Recognition of a YdhR family protein by a nanobody

The surface this nanobody covers, on a YdhR family protein from Actinomycetota, is made of two helical stretches and the loops beside them. It mixes hydrophobic side chains with polar and charged ones. The structures and binding outcomes described here all come from computational prediction, and none has been measured.

Target sequence: MHAIMITFDLVDMSPERYARVSAELAPSFAAVPGLLTKLWLSDVDHTRRGGLYLFTDAPSADSFLASALARSVAQNPHFGDLNVQRFAVDETATALTQPGITVVPAPVTT

Starting nanobody sequence: QVQLQESGGGLVQPGGSLRLSCAASGTSFGLLLLGWYRQAPGKERELVASIAVDGTTKYAESVEGRFTISRDNVKNTLYLQMNSLKPEDTAMYYCRDEISESWGQGTQVTVSS

Predicted starting complex, target first:
Amino acid sequence: MHAIMITFDLVDMSPERYARVSAELAPSFAAVPGLLTKLWLSDVDHTRRGGLYLFTDAPSADSFLASALARSVAQNPHFGDLNVQRFAVDETATALTQPGITVVPAPVTT
Amino acid sequence: QVQLQESGGGLVQPGGSLRLSCAASGTSFGLLLLGWYRQAPGKERELVASIAVDGTTKYAESVEGRFTISRDNVKNTLYLQMNSLKPEDTAMYYCRDEISESWGQGTQVTVSS
């Protein structure tokens, strides 16, 4: 498994507008190939937003980062001070603390 | 600063078709979320359809199956194919960038016999 954390500040965008836009974009993120889950993140002090992405493997994470979806987020001036961190998941240690992780697969054939 | 310009409106008979276009400028790369809205006389502006940069779409119930939203990320252009048009579809149609909340000027669609 491979994890990506993307964080940014909202620029000229209210938290309410971000929440509405996020709800509209959620199906696009759910459809990302190899994405097991996305945790949508907010800062307790209200300055940052982001996501923690869990992928099946590193190639799926790399494909996402090269996608139009990820690039459109990275290049949008309303998402300022963007930070991207990549991690391989230590599956041995992770299993010791969450042996029963429930993974929700990205959907969905239509 | 995102700038939007609609085109393709006109007069059409019930059951006819129109294709609307929206050219986006003032941005270097694909807009994350785009929408078509419409406003009939005396009514509030309503969402017709939206499309994300990956091609994922959403439709208002009143137009589902008749309208198709699409986009060209290379040309930075948004489209609305409107089929089986009804008099109730008569409105000013607007494109919108949902992130910046920028609006186009609108294009009139009139469906009458």

Residues are numbered sequentially along each chain, without an antibody numbering scheme. At the start, the binder's CDR1 loop lies across both helical stretches, around target Leu25 and Ser72. CDR2 meets target Glu24, Ser28 and the area around Leu69, while CDR3 reaches target Met13, Arg17, Val21 and His78. Each step mutates the best binder so far, called the reference, and is compared with it.

Step 1. Gly30Ser, Thr56Asn and Glu101Ser alter all three loops. Binder Gly30 hydrogen-bonds through its backbone to target Ser72, Thr56 rests on target Pro27 and Ser28 and hydrogen-bonds to the latter, and Glu101 forms a salt bridge with target Arg17. The prediction flags this variant as probably indistinguishable from the reference, which stays. Ser30 and Ser101 still touch their partners but lose the polar bonds, and Asn56 is scarcely in contact. Those bonds therefore seem to contribute little here.

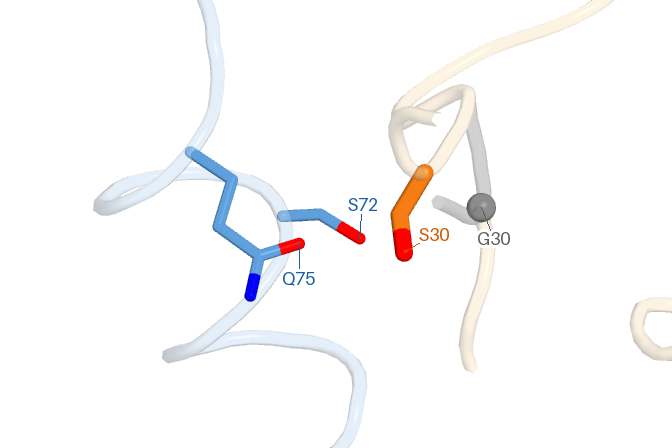
Gly30Ser beside target Ser72 and Gln75, with the old side chain gray, the new one orange and target residues blue, as in all the close-ups. Here and below, any dashes link polar atoms that lie close in one sampled model; a bond that most other predictions lack is treated as absent in the text.

Step 2. Ser100Arg replaces a CDR3 serine that only grazes target Arg17 and His78. The computed call is far worse, and the mutation is dropped. The binder can no longer be placed reliably on the target, so the cause must be inferred: a long cationic side chain may crowd the site and be repelled by Arg17.

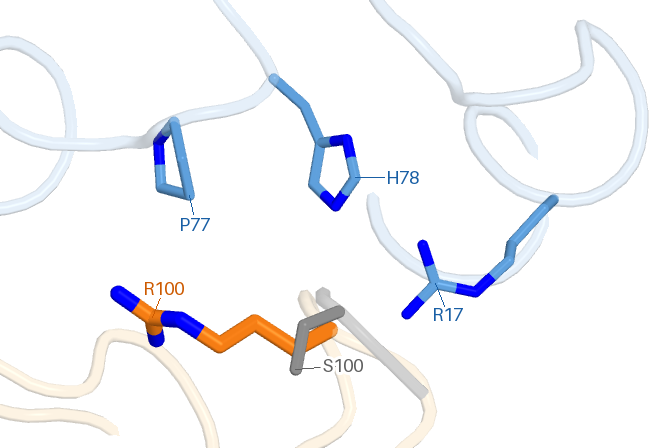
Ser100Arg with target Arg17, Pro77 and His78.

Step 3. Phe29Tyr, Ile99Val and Glu101Asp are all conservative. Binder Phe29 lies against target Gln75, Ile99 against target Met13, Val21 and His78, and Glu101 pairs with target Arg17. Given these mutations, binding is expected to be greatly improved, and the variant becomes the reference. Tyr29 extends to target Asn76 and Pro77, Val99 keeps the same partners, and Asp101 touches Arg17 without the salt bridge. Binder Ser100 settles onto His78, while Thr56 leaves target Pro27. Broader coverage of the target's loop may explain the gain, though no single mutation can be credited.

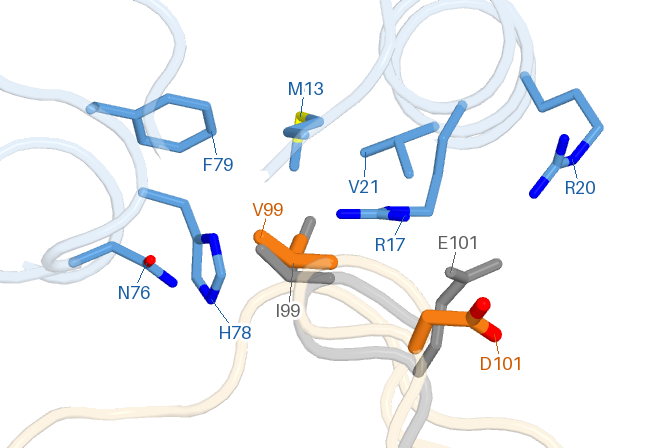
Ile99Val and Glu101Asp among target Met13, Arg17, Val21 and His78.

Step 4. Glu98Gln and Ser100Leu fall in CDR3, where Glu98 brushes target Arg17 and Val21 and Ser100 rests on target His78. The binder bearing both is predicted to underperform the reference by a wide margin and is set aside. No dependable binding geometry emerges. Losing a negative charge near Arg17 could be responsible, as could the bulk of leucine.

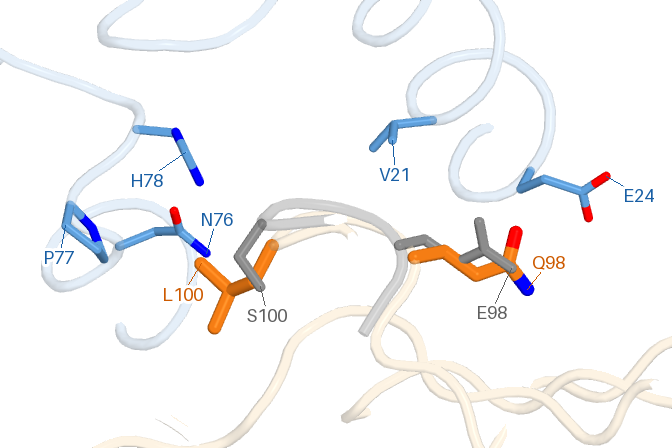
Ser100Leu and Glu98Gln with target Val21, Glu24, Pro77 and His78.

Step 5. Gly30Ser, Val99Tyr and Ser100Asp change the glycine bonded to target Ser72, the valine against target Met13, Val21 and His78, and the serine on His78. Placed in the reference, they shift predicted binding very unfavorably and are discarded. The modelled complex is too uncertain to give contacts. Tyrosine may be too large for the valine's hydrophobic niche, but the other mutations could share the blame.

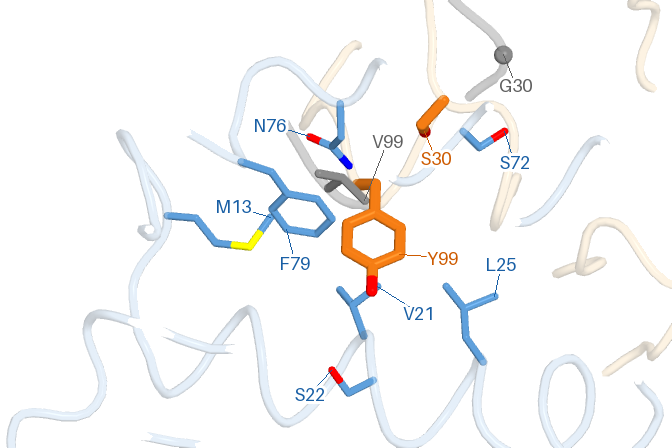
Val99Tyr and Gly30Ser with target Met13, Val21, Leu25 and Ser72.

Step 6. Lys58Arg exchanges the CDR2 cation that forms a salt bridge with target Glu24. In predicted binding it is probably indistinguishable from the reference, so lysine stays. Arginine keeps the bridge and adds some packing against Glu24, which suggests that either cation serves.

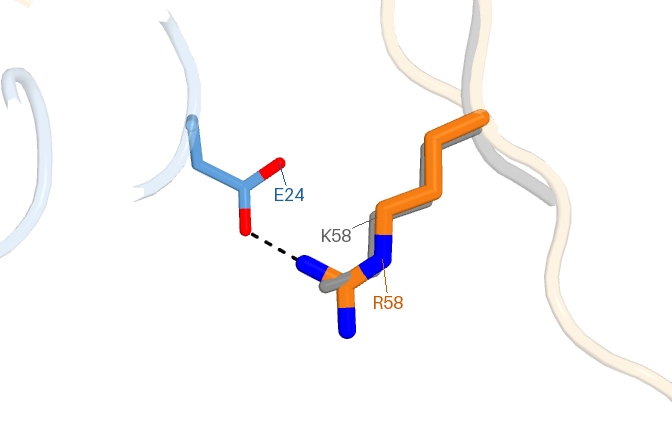
Lys58Arg beside target Glu24.

Step 7. Ser50Arg lengthens a CDR2 residue that hardly reaches target Glu24. The computed call is better, and this variant becomes the reference. Arg50 lies against Glu24 and forms a salt bridge with it. The benefit may come from charge pairing, from filling the space serine leaves empty, or from both.

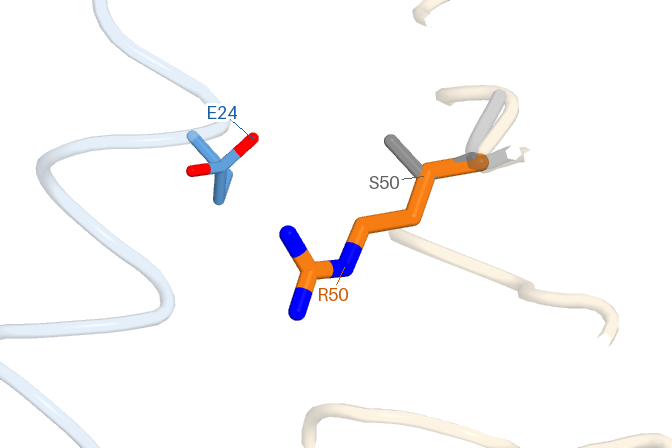
Ser50Arg beside target Glu24.

Step 8. Lys58Arg returns, now that binder Lys58 shares its salt-bridge partner, target Glu24, with Arg50. Given this mutation, expected binding is essentially unaltered, and the reference stands. Arg58 again bridges to the glutamate and packs against it, apparently adding nothing useful to what lysine supplies.

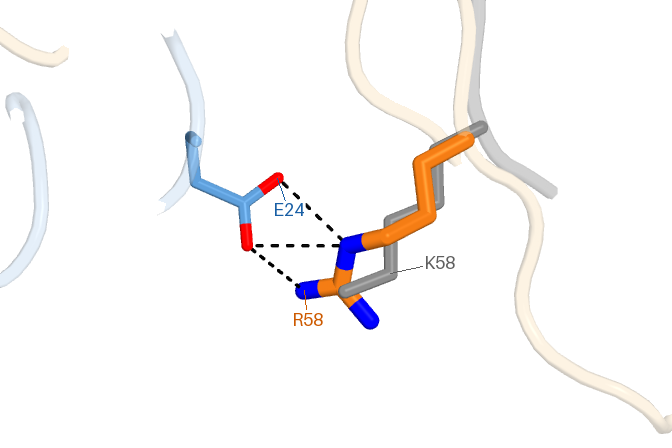
Lys58Arg with target Glu24.

Step 9. Tyr29Phe, Val53Leu and Val99Leu remove a hydroxyl and enlarge two valines. Binder Tyr29 covers target Gln75, Asn76 and Pro77, and Val53 sits on target Ala68, Leu69 and Ser72. Val99 occupies its niche, its backbone now hydrogen-bonded to target Arg17. The binder bearing these mutations falls far short of the reference in the prediction and is not kept. Its position on the target is unresolved. Leucine may fit poorly where a compact, beta-branched valine sits, although the missing hydroxyl may also matter.

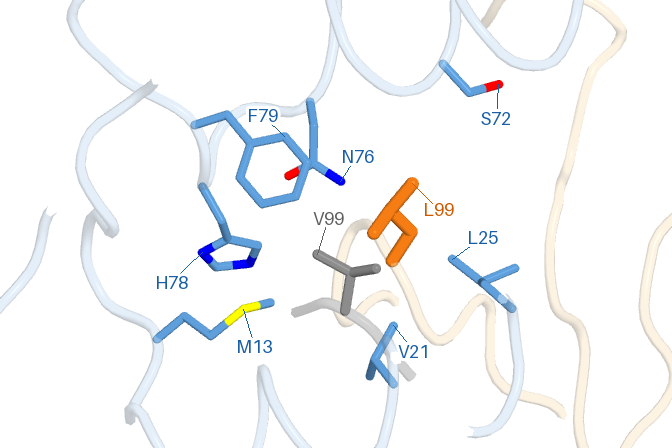
Val99Leu among target Met13, Val21, His78 and Phe79.

Step 10. Asp54Asn neutralizes a CDR2 residue that touches and hydrogen-bonds to target Ser28. Placed in the reference, it shifts modelled binding sharply for the worse, so aspartate stays. Asn54 keeps both interactions and adds a hydrogen bond to the Ser28 backbone. Binder Thr56 gains packing on target Pro27 and Ser28, while Val53 loses target Ser72 and Val99 loses target Val21. These mixed changes do not explain so large a loss; perhaps the carboxylate accepts a stronger hydrogen bond or helps shape CDR2.

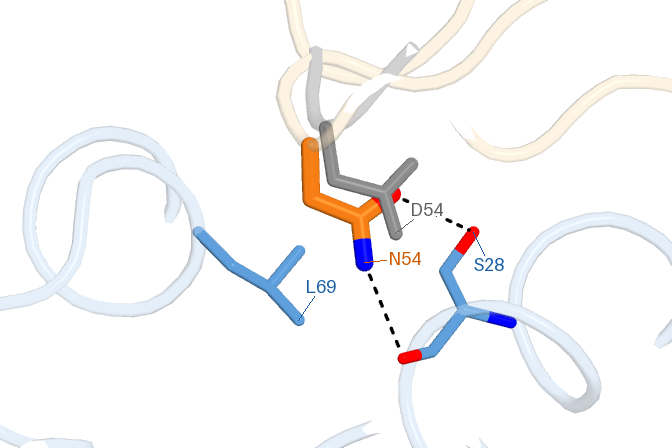
Asp54Asn with target Ser28 and Leu69.

Step 11. Arg50Ser, Thr56Ile and Val99Ile replace the arginine paired with target Glu24, the threonine bonded to target Ser28 and the valine among target Met13, Val21 and His78. The prediction flags the set as probably no different from the reference, which is retained. Ser50 all but loses Glu24, whereas Ile56 packs against target Pro27 and Ser28, and Ile99 additionally reaches target Phe79. Added hydrophobic contact plausibly offsets the loss at position 50.

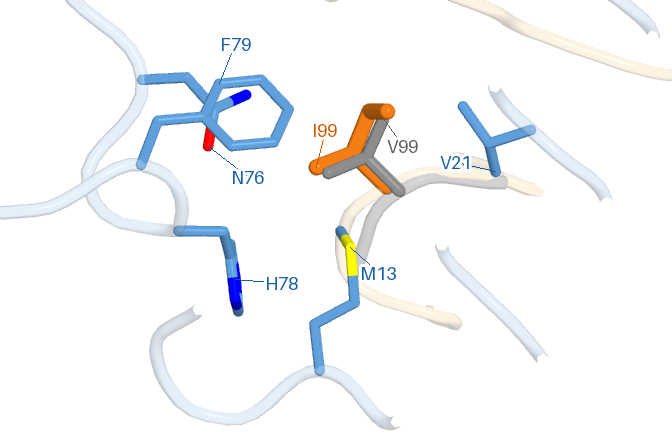
Val99Ile among target Met13, Val21, His78 and Phe79.

Step 12. Leu33Asp, Asp54Asn and Val99His affect a CDR1 leucine lying on target Glu24 and Leu25, the aspartate at target Ser28 and the valine beside target Met13 and Val21. The computed call is far worse, and none is carried forward. No trustworthy arrangement of the complex is found. Asp54Asn is already costly alone, and a carboxylate next to Glu24 or a polar ring in the hydrophobic niche may add to the damage.

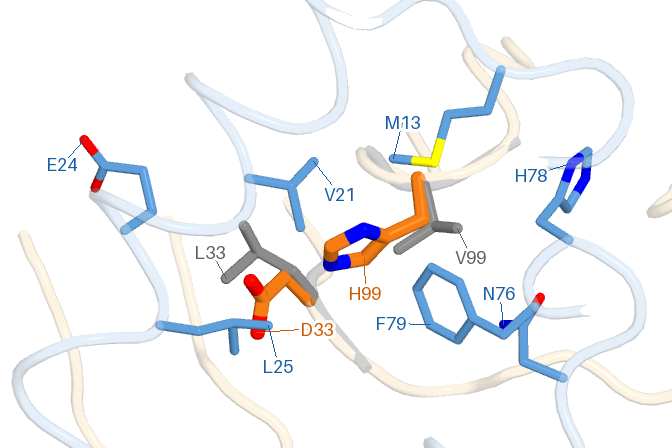
Val99His and Leu33Asp, laid onto the earlier design's pose, with target Met13, Val21, Glu24 and Leu25.

Step 13. Val53Asn and Thr56Lys alter CDR2, where Val53 contacts target Ala68, Leu69 and Ser72 and Thr56 hydrogen-bonds to target Ser28. Given this pair, expected binding is greatly diminished, and the reference stays. The binder finds no well-defined seat. Since position 56 has accepted other residues, a polar amide on a largely nonpolar patch is the likelier cause, though lysine is not cleared.

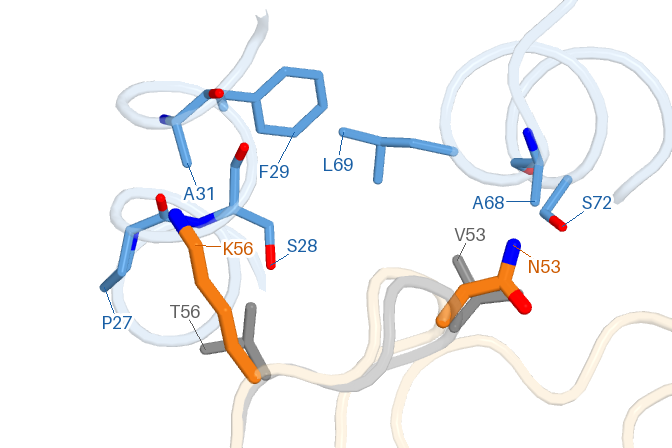
Val53Asn and Thr56Lys, laid onto the earlier design's pose, with target Pro27, Ser28, Ala68 and Leu69.

Step 14. Leu32Phe, Lys58Asn and Ser100Trp come together. Binder Leu32 nestles among target Leu25, Ser72, Val73 and Phe79, Lys58 pairs with target Glu24, and Ser100 touches target His78. The binder bearing them is predicted to underperform the reference severely and is dropped. Its contacts cannot be assigned with confidence. Either aromatic ring could crowd the interface, and asparagine cannot make the salt bridge.

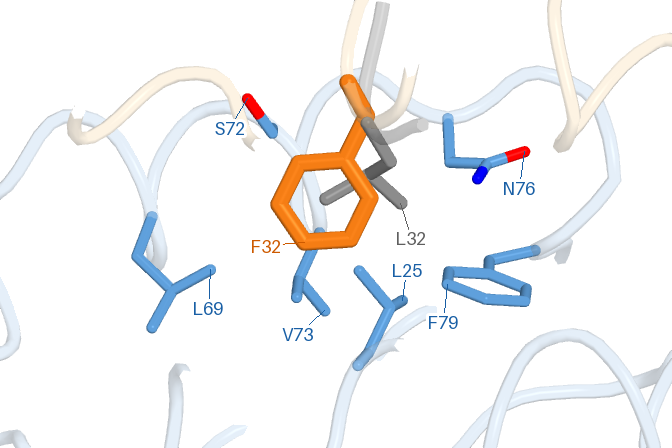
Leu32Phe among target Leu25, Ser72, Val73 and Phe79.

Step 15. Leu32Phe alone changes the CDR1 leucine that spans the two helical stretches at target Leu25 and Val73. Placed in the reference, it shifts predicted binding very unfavorably, and leucine stays. Again no reliable complex forms in the model. Because phenylalanine is also hydrophobic, the likely problem is the size and shape of its rigid ring. This mutation could by itself account for the previous step.

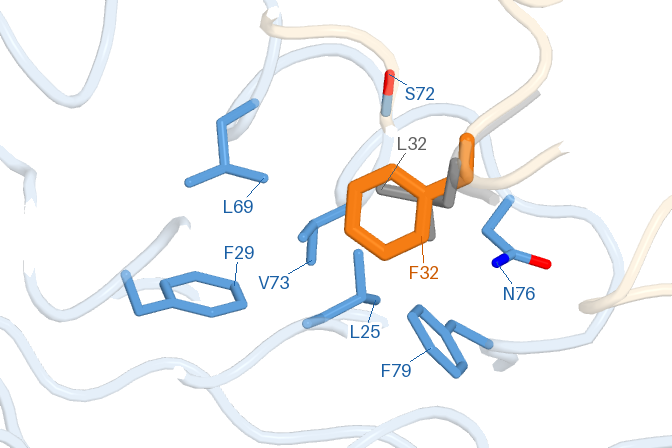
Leu32Phe with target Leu25, Phe29, Leu69, Val73 and Phe79.

Step 16. Gly30Leu and Arg50Leu replace the glycine whose backbone bonds to target Ser72 and the arginine bridged to target Glu24. The prediction flags the pair as probably tighter than the reference, and both are carried forward. Leu30 only skims target Ala68, Ser72 and Gln75, while Leu50 packs against Glu24 without a salt bridge. Binder Leu32 loses Ser72, and binder Arg96 is no longer close to the like charge of target Arg20. Relief of that repulsion may help, and filling space at position 50 may matter more than charge, but the two mutations are not separated.

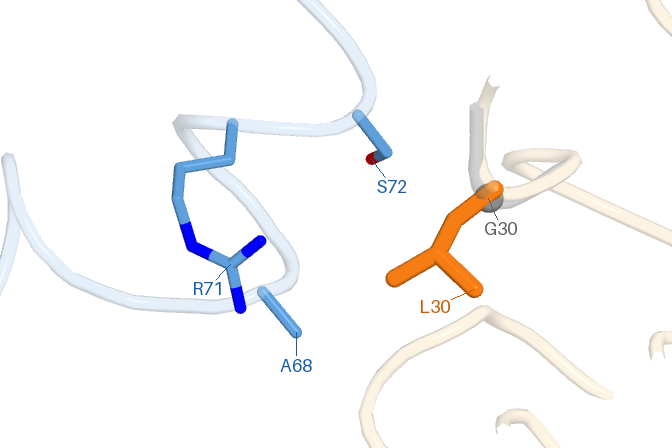
Gly30Leu beside target Ala68, Arg71 and Ser72.

Step 17. Tyr29His and Asp101Tyr change the ring on target Gln75, Asn76 and Pro77 and the aspartate that, in this reference, forms a salt bridge with target Arg17. The computed call is far worse, and neither is kept. His29 retains the same partners, while Tyr101 touches Arg17 without pairing charges. Elsewhere, binder Leu30 gains target Ala68, the Val99 backbone bonds to Arg17, and binder Arg96 moves clear of Arg17. The lost bridge is a doubtful sole explanation, since steps 1 and 3 lose it without evident harm; bulk at 101 or a smaller, more polar ring at 29 may contribute.

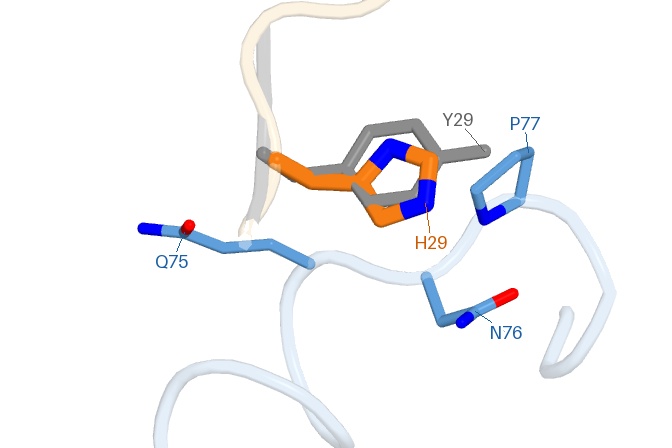
Tyr29His with target Gln75, Asn76 and Pro77.

Step 18. Tyr29Phe and Asp54Gln alter the tyrosine covering target Gln75 to Pro77 and the aspartate bonded to target Ser28. Given both, expected binding is diminished, and the reference stands. Each new residue keeps its predecessor's contacts, and binder Leu32 and Val99 gain target Ser72 and Phe79 respectively. However, binder Thr56 loses its hydrogen bond to Ser28, and Arg96 again approaches target Arg20. A cost for neutralizing position 54 would agree with step 10, though the tyrosine hydroxyl may count too.

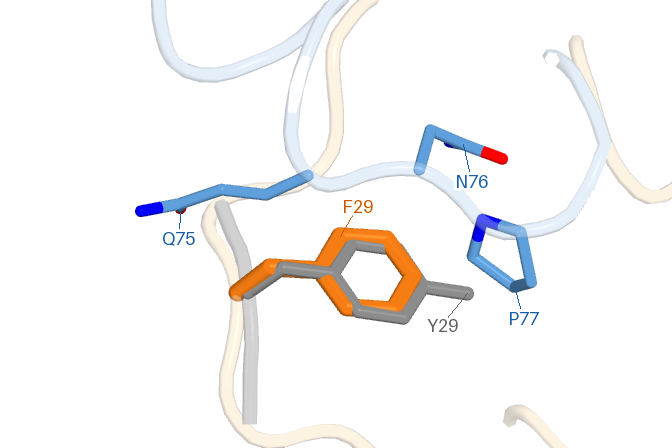
Tyr29Phe with target Gln75, Asn76 and Pro77.

The best design overall is the one from step 16, which differs from the start by Phe29Tyr, Gly30Leu, Ser50Leu, Ile99Val and Glu101Asp. It is predicted to bind far better than the starting nanobody, and its interface is modelled with confidence.

Final sequence: QVQLQESGGGLVQPGGSLRLSCAASGTSYLLLLLGWYRQAPGKERELVALIAVDGTTKYAESVEGRFTISRDNVKNTLYLQMNSLKPEDTAMYYCRDEVSDSWGQGTQVTVSS

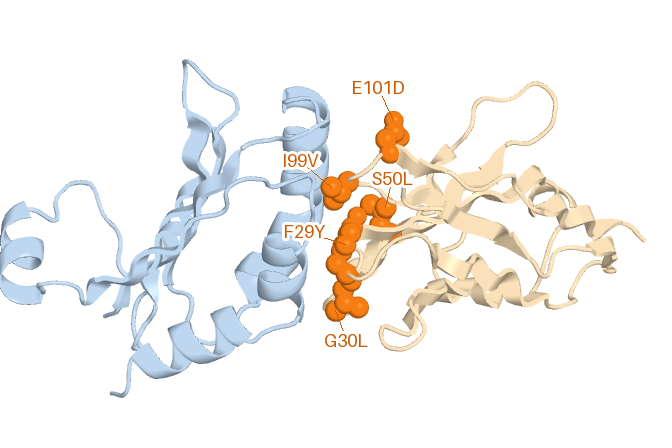
The whole final complex, with the target pale blue, the binder pale orange and the side chains that differ from the start as orange spheres.

Against this target, the predictions favor a closely fitted aliphatic center. Binder Leu32 meets target Leu25, Val73 and Phe79; Leu33 meets target Val21, Glu24 and Leu25; Val53 meets target Ala68, Leu69 and Ser72; and Val99 meets target Met13 and His78, where isoleucine also appears acceptable. Around this center they favor binder Tyr29 over target Gln75 to Pro77, Asp54 at target Ser28 and a small Ser100 at His78. Target Glu24 is served by lysine or arginine at binder position 58, together with a side chain at 50 long enough to reach it, charged or not. Binder Asp101 pairs with target Arg17, though that bridge seems dispensable, and positions 30 and 56 allow some variety.

The clearest things the predictions disfavor, each tested alone, are phenylalanine at binder position 32, asparagine at 54 and arginine at 100. With less certainty, because the mutations come in groups, they also disfavor polar residues at 33 and 53, leucine at 53 or 99, rings at 99 and other replacements of Ser100.